The starting design was an antibody Fv set against the strands and adjoining loops of a thioesterase from Gammaproteobacteria.

Target sequence: MPRVKINMPEEFLFTMEHPVRFSDLDYAKHLNSVAMVHILHEARLQFLASLGLTEANIFGLGMVVTDMAVDYRSQSFAKDVLVIEVGVSRFNKYGCDICFQITNSALDRVVCNAKQGVVFFDFDKHKIAAVPLAFKSLVGESDE

Starting design: VH: EVTLKESGPALVKPTQTLTLTCTFSGFSLETPGVGVGWIRQPPGKALEWLANIWYDDRKVYNPSLKNRLTISKDTSKNQVVLTMTNMDPVDTATYYCARSKHGAFDVWGQGTMVTVSS VL: DIQMTQSPSSLSASVGDRVTITCLASEDIEFTLAWYQQKPGKAPKLLIYAADNLQSGVPSRFSGSGSGTDYTLTISSLQPEDFATYYCQQAYDGVVTFGGGTKVEIK

Structure prediction before any mutation:
Amino acid sequence: MPRVKINMPEEFLFTMEHPVRFSDLDYAKHLNSVAMVHILHEARLQFLASLGLTEANIFGLGMVVTDMAVDYRSQSFAKDVLVIEVGVSRFNKYGCDICFQITNSALDRVVCNAKQGVVFFDFDKHKIAAVPLAFKSLVGESDE
Amino acid sequence: EVTLKESGPALVKPTQTLTLTCTFSGFSLETPGVGVGWIRQPPGKALEWLANIWYDDRKVYNPSLKNRLTISKDTSKNQVVLTMTNMDPVDTATYYCARSKHGAFDVWGQGTMVTVSS
Amino acid sequence: DIQMTQSPSSLSASVGDRVTITCLASEDIEFTLAWYQQKPGKAPKLLIYAADNLQSGVPSRFSGSGSGTDYTLTISSLQPEDFATYYCQQAYDGVVTFGGGTKVEIK
Repeated sequence: MPRVKINMPEEFLFTMEHPVRFSDLDYAKHLNSVAMVHILHEARLQFLASLGLTEANIFGLGMVVTDMAVDYRSQSFAKDVLVIEVGVSRFNKYGCDICFQITNSALDRVVCNAKQGVVFFDFDKHKIAAVPLAFKSLVGESDE
Repeated sequence: EVTLKESGPALVKPTQTLTLTCTFSGFSLETPGVGVGWIRQPPGKALEWLANIWYDDRKVYNPSLKNRLTISKDTSKNQVVLTMTNMDPVDTATYYCARSKHGAFDVWGQGTMVTVSS
Repeated sequence: DIQMTQSPSSLSASVGDRVTITCLASEDIEFTLAWYQQKPGKAPKLLIYAADNLQSGVPSRFSGSGSGTDYTLTISSLQPEDFATYYCQQAYDGVVTFGGGTKVEIK
């Protein structure tokens, strides 16, 4: 049986580096699974910032994470530098997937694949809203 | 569009030094996680990796050929250069350069045939 | 160094057949495995990276699986354009090793 399967988008739109710190490690001296979630959160925020956006303001809407999957492939240790690539896929009326691929830079080895399902929220109306067309345009998604 | 193209001599005499240039476009070798590698294939035989150079100038060589290989880059010209010393007829092969990402070579040049003979 | 043992070295198949090619690594490579297709006179083409990630533009009939030392490329329904030589490749410790290749021929 396959484990968690996460399909990566055709293109990644944003890249950053993250040096693994001793505080990121667990008892086995490899990157803590919870630390990875913090890294994904930071990467999503930096991705949005690269587009001139914040998670509180995507063309007047907020972005809310509704689900997450992480597929750990290889270990990482202190002083490793992670390369994090971020992309977007699987649009529906109200949301999409933010996709992450993390590689150990020195070894060119995939550390994990991850995704965060997101929806767009209208805080004034207290309702989930349709994905802004302007957001789709910024990330290169066509309307079909 | 990402492309890579190999250039260099088609014929080299035994003991001479081979210099190959990979000229690429459509990507930057300054982007984190990106590299360029060299792979060769003797006629009718399997692929053999030679060397990689990465965005941060790290260099990795095939251990069996390490003493004969030097790889370098000029990011301003979008070029990677491979030098291989003391060429021998067994080094006759098609030489490819390719972009390296995610533990794989995702875009390849068309290759250049190098024949080593007197 | 990590050795890759690819099998079979050749196989004959008909259009529509399910084809399976295997690679065995001499040690755990933690999914750091790629598959390539090569046609005569052409450069290799990446099919699968990181064991099971389909490269952009590659038909969905190609799939990869495996973990540890054992990896498999599957073609679910062989097409006429799939007759080629296939290579696996590892890059676990930064040193790259290719398998010996598998020639897929028309039956």

All structures and binding effects described here were inferred by computation, not observed. Numbering runs sequentially along each chain rather than following an antibody scheme.

In CDR-H3, heavy-chain Lys101 and His102 engaged target Glu85, while the backbone of heavy-chain His102 and Gly103 hydrogen-bonded to target Asp108. The other heavy-chain loops reached target Glu17, Val83 and Ala106. The light chain met target Arg73, Gln101 and Arg109. Each trial was compared with the incumbent, the best design up to that point.

## Trial 1: Hydrophobic substitutions

The variant combining heavy-chain G33M with light-chain D52W/Y92M/D93V was predicted to bind far worse. Light-chain Asp52 had formed a salt bridge with target Arg73, which tryptophan cannot do, and light-chain Tyr92 had rested against target Arg109. The other two positions had only grazed the target. No reliable complex emerged, leaving the new contacts unknown.

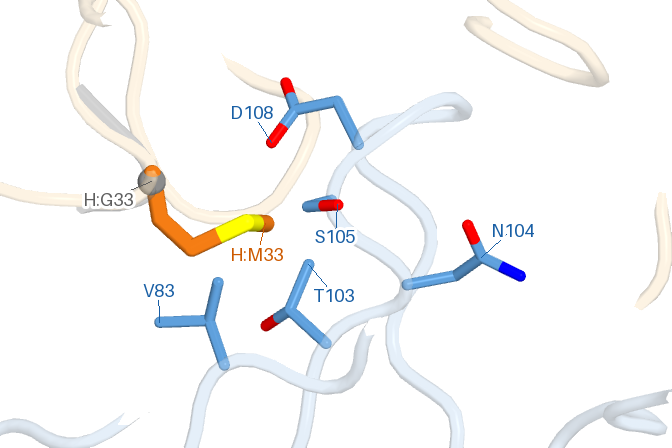
Heavy-chain G33M overlaid on the earlier pose near target Val83 and Asp108, with the old residue gray, the new orange and the target blue. These views use one predicted model apiece and draw its polar contacts as dashes; the text goes by what most predictions agree on, which may be fewer bonds.

## Trial 2: Larger side chains

By prediction, heavy-chain G33Y with light-chain N53R left the binder holding the target far less tightly. Both original residues had made marginal contacts, and the variant could not be placed with confidence. Tyrosine may have crowded a space suited to glycine, or arginine may have repelled target Arg73.

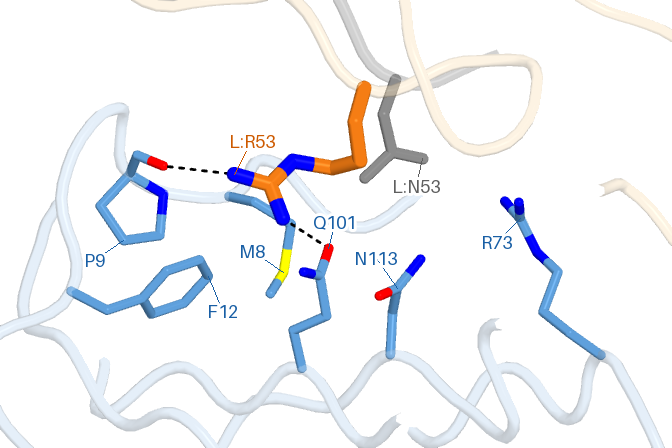
Light-chain N53R near target Met8, Arg73 and Asn113.

## Trial 3: Proline in CDR-L2

Under light-chain N53P, predicted binding was worse. Asparagine had brushed target Met8, Arg73, Gln101 and Asn113, whereas proline brushed only Arg73 and Asn113. Its compact ring probably covered this patch less well and may have strained the loop.

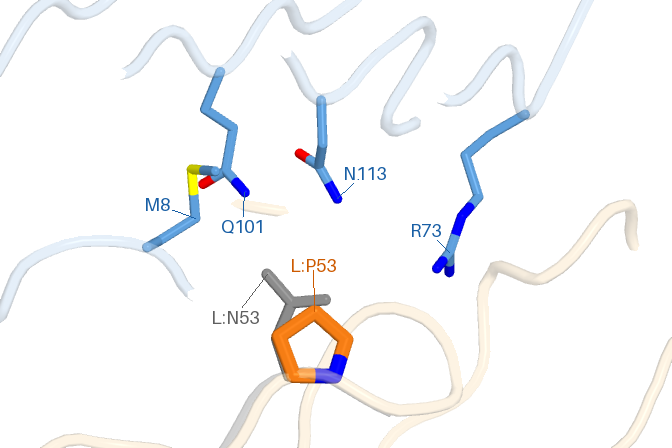
Light-chain N53P near target Met8, Arg73, Gln101 and Asn113.

## Trial 4: Glutamine in CDR-H2

As for heavy-chain R58Q, modelled binding was far looser. Arginine had hydrogen-bonded to the backbone of target Ser105 and Ala106 and lain against Ala106. The variant had no dependable pose. Glutamine is shorter and has fewer hydrogen-bond donors, so it plausibly could not hold that loop.

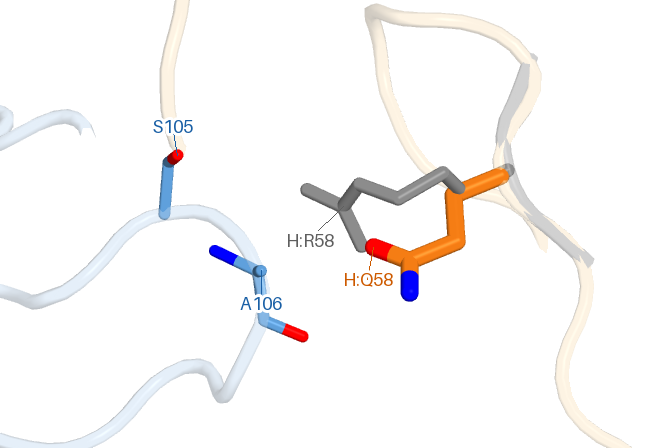
Heavy-chain R58Q overlaid on the earlier pose beside target Ser105 and Ala106.

## Trial 5: A lysine and three leucines

The variant with heavy-chain W54K and light-chain E30L/Y49L/D93L was computed to bind far worse. Heavy-chain Trp54 had leaned on target Asp108 and light-chain Glu30 on target Ser74. Light-chain Tyr49 had hydrogen-bonded to target Gln101, which a leucine side chain cannot do. With several changes and no trustworthy structure, the cause stayed unresolved.

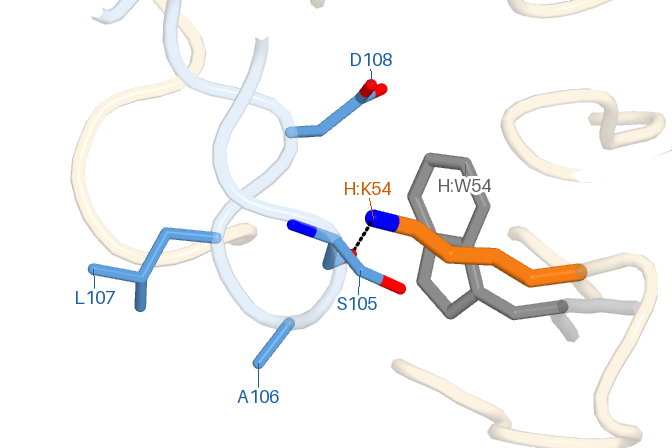
Heavy-chain W54K beside the target loop from Ser105 to Asp108.

## Trial 6: Smaller side chains

Heavy-chain H102A with light-chain E30S/Y49S/Y92F was expected to leave the binder far less tightly bound. Heavy-chain His102 and light-chain Tyr49 had both hydrogen-bonded to target Gln101, and the histidine also to target Glu85. Removing those polar groups together may explain why no convincing complex was found.

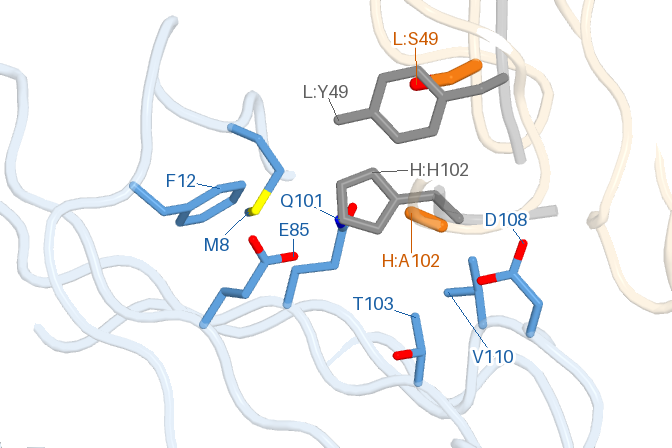
Heavy-chain H102A and light-chain Y49S near target Glu85 and Gln101.

## Trial 7: Histidine and lysine

Under heavy-chain G103H with light-chain S56K, computed binding was worse. The lysine gained a salt bridge to target Glu11, and the histidine pressed against target Asp108. However, the backbone-to-backbone hydrogen bond from heavy-chain position 103 to that aspartate disappeared, as did the bond to it from the heavy-chain His102 backbone. Glycine probably allowed a closer approach.

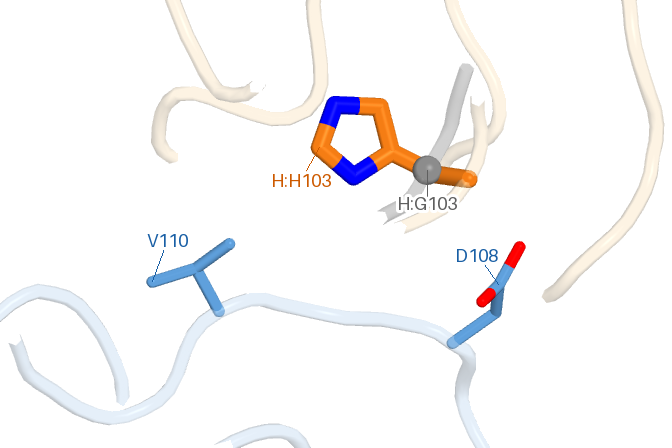
Heavy-chain G103H beside target Asp108 and Val110.

## Trial 8: Tryptophan in CDR-L2

For light-chain D52W alone, the prediction was far looser binding. A bulky neutral ring replaced the carboxylate that had paired with target Arg73, and the pose became uncertain. This mutation could therefore have accounted for trial 1, although its companions there were not shown to be harmless.

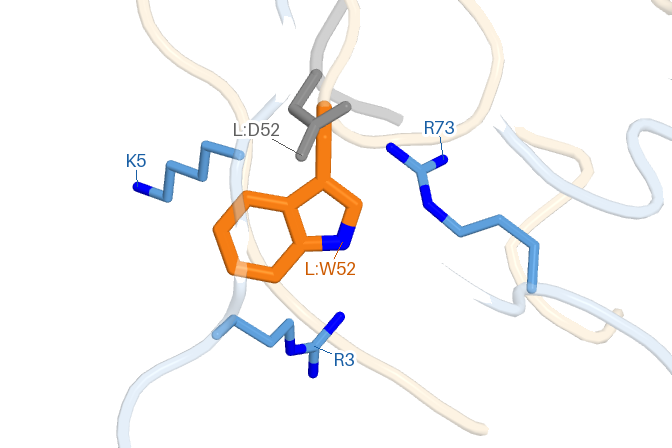
Light-chain D52W near target Arg3, Lys5 and Arg73.

## Trial 9: Moving a positive charge

The heavy-chain R58N/S100K variant was predicted to bind about as well as the incumbent, which was retained. Asparagine lost the arginine's hydrogen bonds and only skimmed target Ala106, while lysine made a new salt bridge to target Asp108. Given trial 4, a gain may have offset a loss, but neither mutation was tested alone.

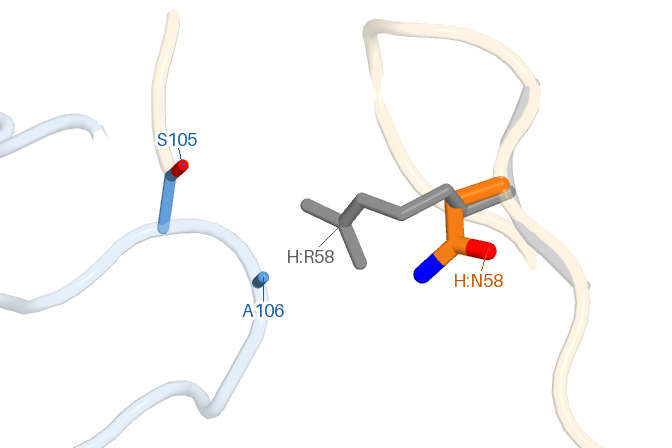
Heavy-chain R58N beside target Ser105 and Ala106.

## Trial 10: CDR-H1 and CDR-H3

As modelled, heavy-chain P32R/A104N left the binder attached far less tightly. Proline had nestled against target Thr15, Glu17 and Val83, whereas alanine had scarcely reached target Asp108. A long, flexible arginine may have spoiled the proline's compact fit, though there was no reliable structure to check.

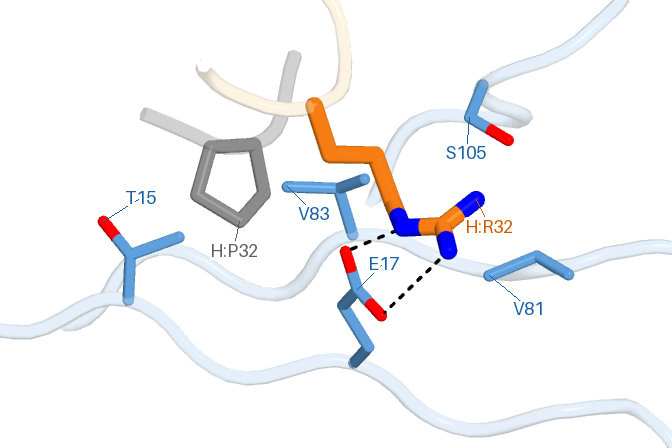
Heavy-chain P32R near target Thr15, Glu17 and Val83.

## Trial 11: CDR-L2 and CDR-L3

Under light-chain N53F/D93T, predicted binding was better, and this variant became the incumbent. Phenylalanine packed against target Met8 and Asn113, which asparagine had merely brushed. Threonine, like the aspartate before it, hardly met target Leu107 and Arg109. An aromatic ring suits methionine's nonpolar side chain, making N53F the likelier contributor, although it was not isolated.

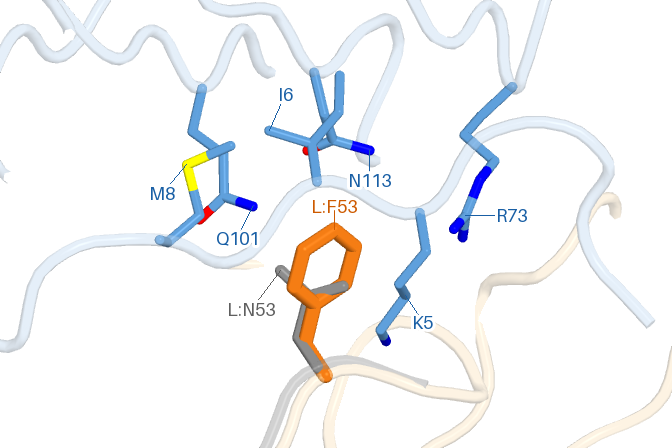
Light-chain N53F near target Met8, Arg73 and Asn113.

## Trial 12: Rings and acids

With heavy-chain R58F and light-chain F31E/A50D/S56H, modelled binding was far looser. No credible pose remained. Phenylalanine could not supply the arginine's hydrogen bond to target Ser105. Light-chain Phe31 and Ala50 had lain against target Arg73 and Val110 respectively, and burying acids there may have been costly despite the nearby positive charge.

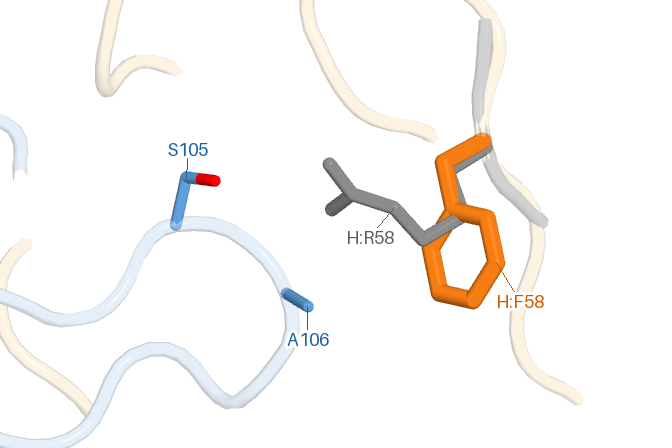
Heavy-chain R58F overlaid on the earlier pose beside target Ser105 and Ala106.

## Trial 13: An aromatic exchange

The heavy-chain W54Y variant was computed to bind better and was carried forward. Both rings rested on target Asp108, so the local contacts did not explain the gain. Elsewhere, light-chain Glu30 exchanged its packing against target Ser74 for a hydrogen bond.

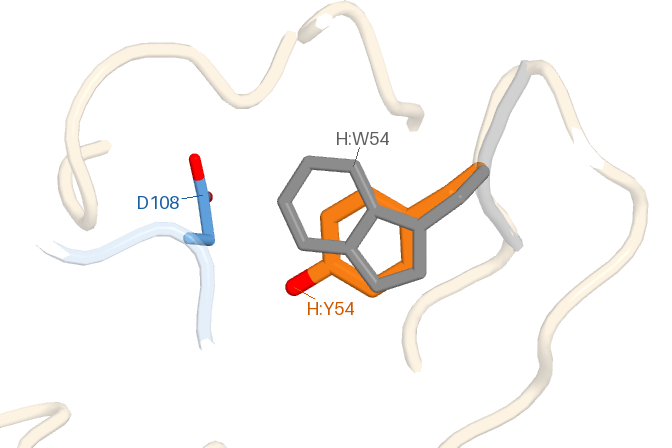
Heavy-chain W54Y beside target Asp108.

## Trial 14: Lysine and tyrosine

Heavy-chain H102K with light-chain F31Y was expected to leave binding about as tight, so the incumbent stayed. Lysine turned the hydrogen bond with target Glu85 into a salt bridge, engaged target Gln101 and kept the backbone bond to target Asp108. Tyrosine met target Pro2 and Arg73 as phenylalanine had, while heavy-chain Pro32 lost its packing against target Thr15. Both replacements apparently preserved the original roles.

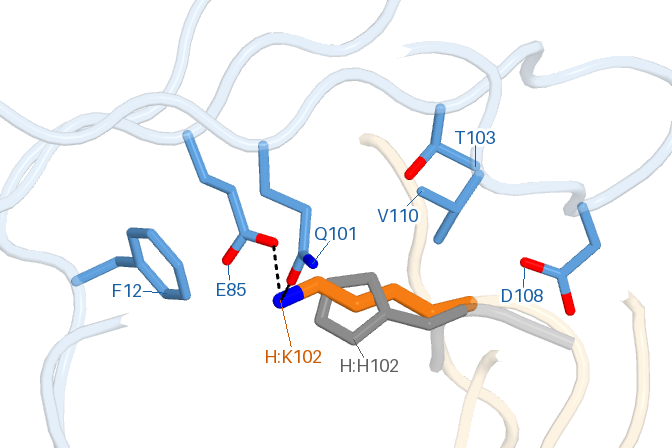
Heavy-chain H102K near target Glu85, Gln101 and Asp108.

## Trial 15: Exchanges among small residues

Under heavy-chain S100A with light-chain T32A/A91S/T93D, predicted binding was better, giving a new incumbent. Heavy-chain position 100 gave up a hydrogen bond to target Asp108 while heavy-chain Tyr54 gained one, perhaps a favorable change of partner. Light-chain Ala32 made less contact with target Arg109 than threonine had. Light-chain Ser91 and the restored Asp93 stayed peripheral. No single mutation could be credited.

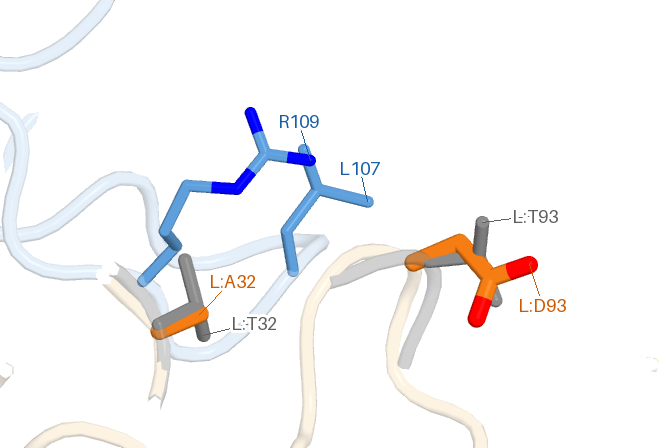
Light-chain T32A/T93D near target Leu107 and Arg109.

## Trial 16: One proline out, another in

As for heavy-chain P32E with light-chain V95P, computed binding was far looser. The new glutamate lost the packing against target Thr15 and Val83 and sat against the like-charged target Glu17. Light-chain position 95 had no consistent contact before or after, but proline there may have reshaped nearby loops. Light-chain Glu30 lost its bonds to target Ser74 and Arg109, although light-chain Phe31 gained contact with target Arg3.

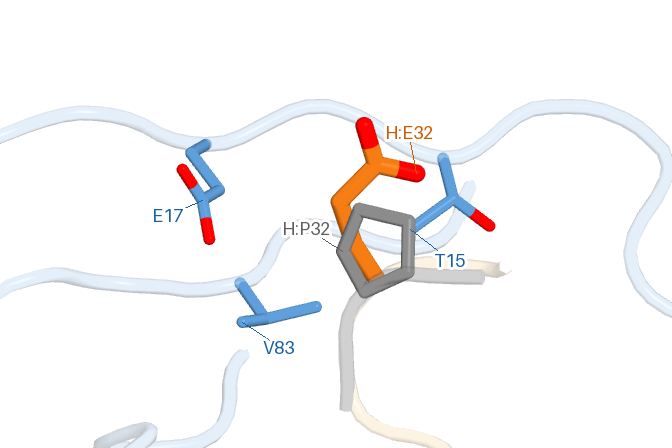
Heavy-chain P32E near target Thr15, Glu17 and Val83.

## What this target wants

The best design came from trial 15 and was predicted to bind far better than the start, with a confidently modelled interface. It carried heavy-chain W54Y/S100A and light-chain T32A/N53F/A91S.

Final design: VH: EVTLKESGPALVKPTQTLTLTCTFSGFSLETPGVGVGWIRQPPGKALEWLANIYYDDRKVYNPSLKNRLTISKDTSKNQVVLTMTNMDPVDTATYYCARAKHGAFDVWGQGTMVTVSS VL: DIQMTQSPSSLSASVGDRVTITCLASEDIEFALAWYQQKPGKAPKLLIYAADFLQSGVPSRFSGSGSGTDYTLTISSLQPEDFATYYCQQSYDGVVTFGGGTKVEIK

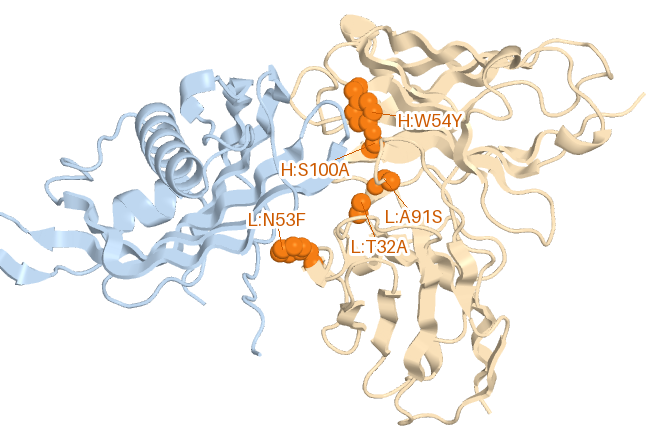
The final complex, with the target pale blue, the binder pale orange and side chains that differ from the start as orange spheres.

On the heavy-chain side, the predictions favored hydrogen-bond donors and positive charge facing the target's acids. Heavy-chain Tyr54 and the backbone of His102 and Gly103 held target Asp108, heavy-chain Lys101 and His102 held target Glu85, and heavy-chain Tyr55 held target Glu17. Lysine appeared acceptable at heavy-chain position 102. Compact heavy-chain Pro32 suited the target's strands, and long heavy-chain Arg58 reached the backbone of target Ser105 and Ala106.

On the light-chain side, they favored acids facing the target's bases: light-chain Asp52 against target Lys5 and Arg73, and light-chain Glu30 against target Arg109. Aromatic light-chain Phe31, Tyr49, Phe53 and Tyr92 covered target Arg73, Gln101, Met8 and Arg109 respectively.

The predictions argued most directly against tryptophan at light-chain position 52, proline at light-chain position 53 and shortening heavy-chain Arg58 without compensation. Less certainly, because these mutations came in groups, they disfavored charge at heavy-chain position 32 and bulk in place of heavy-chain Gly33 or Gly103.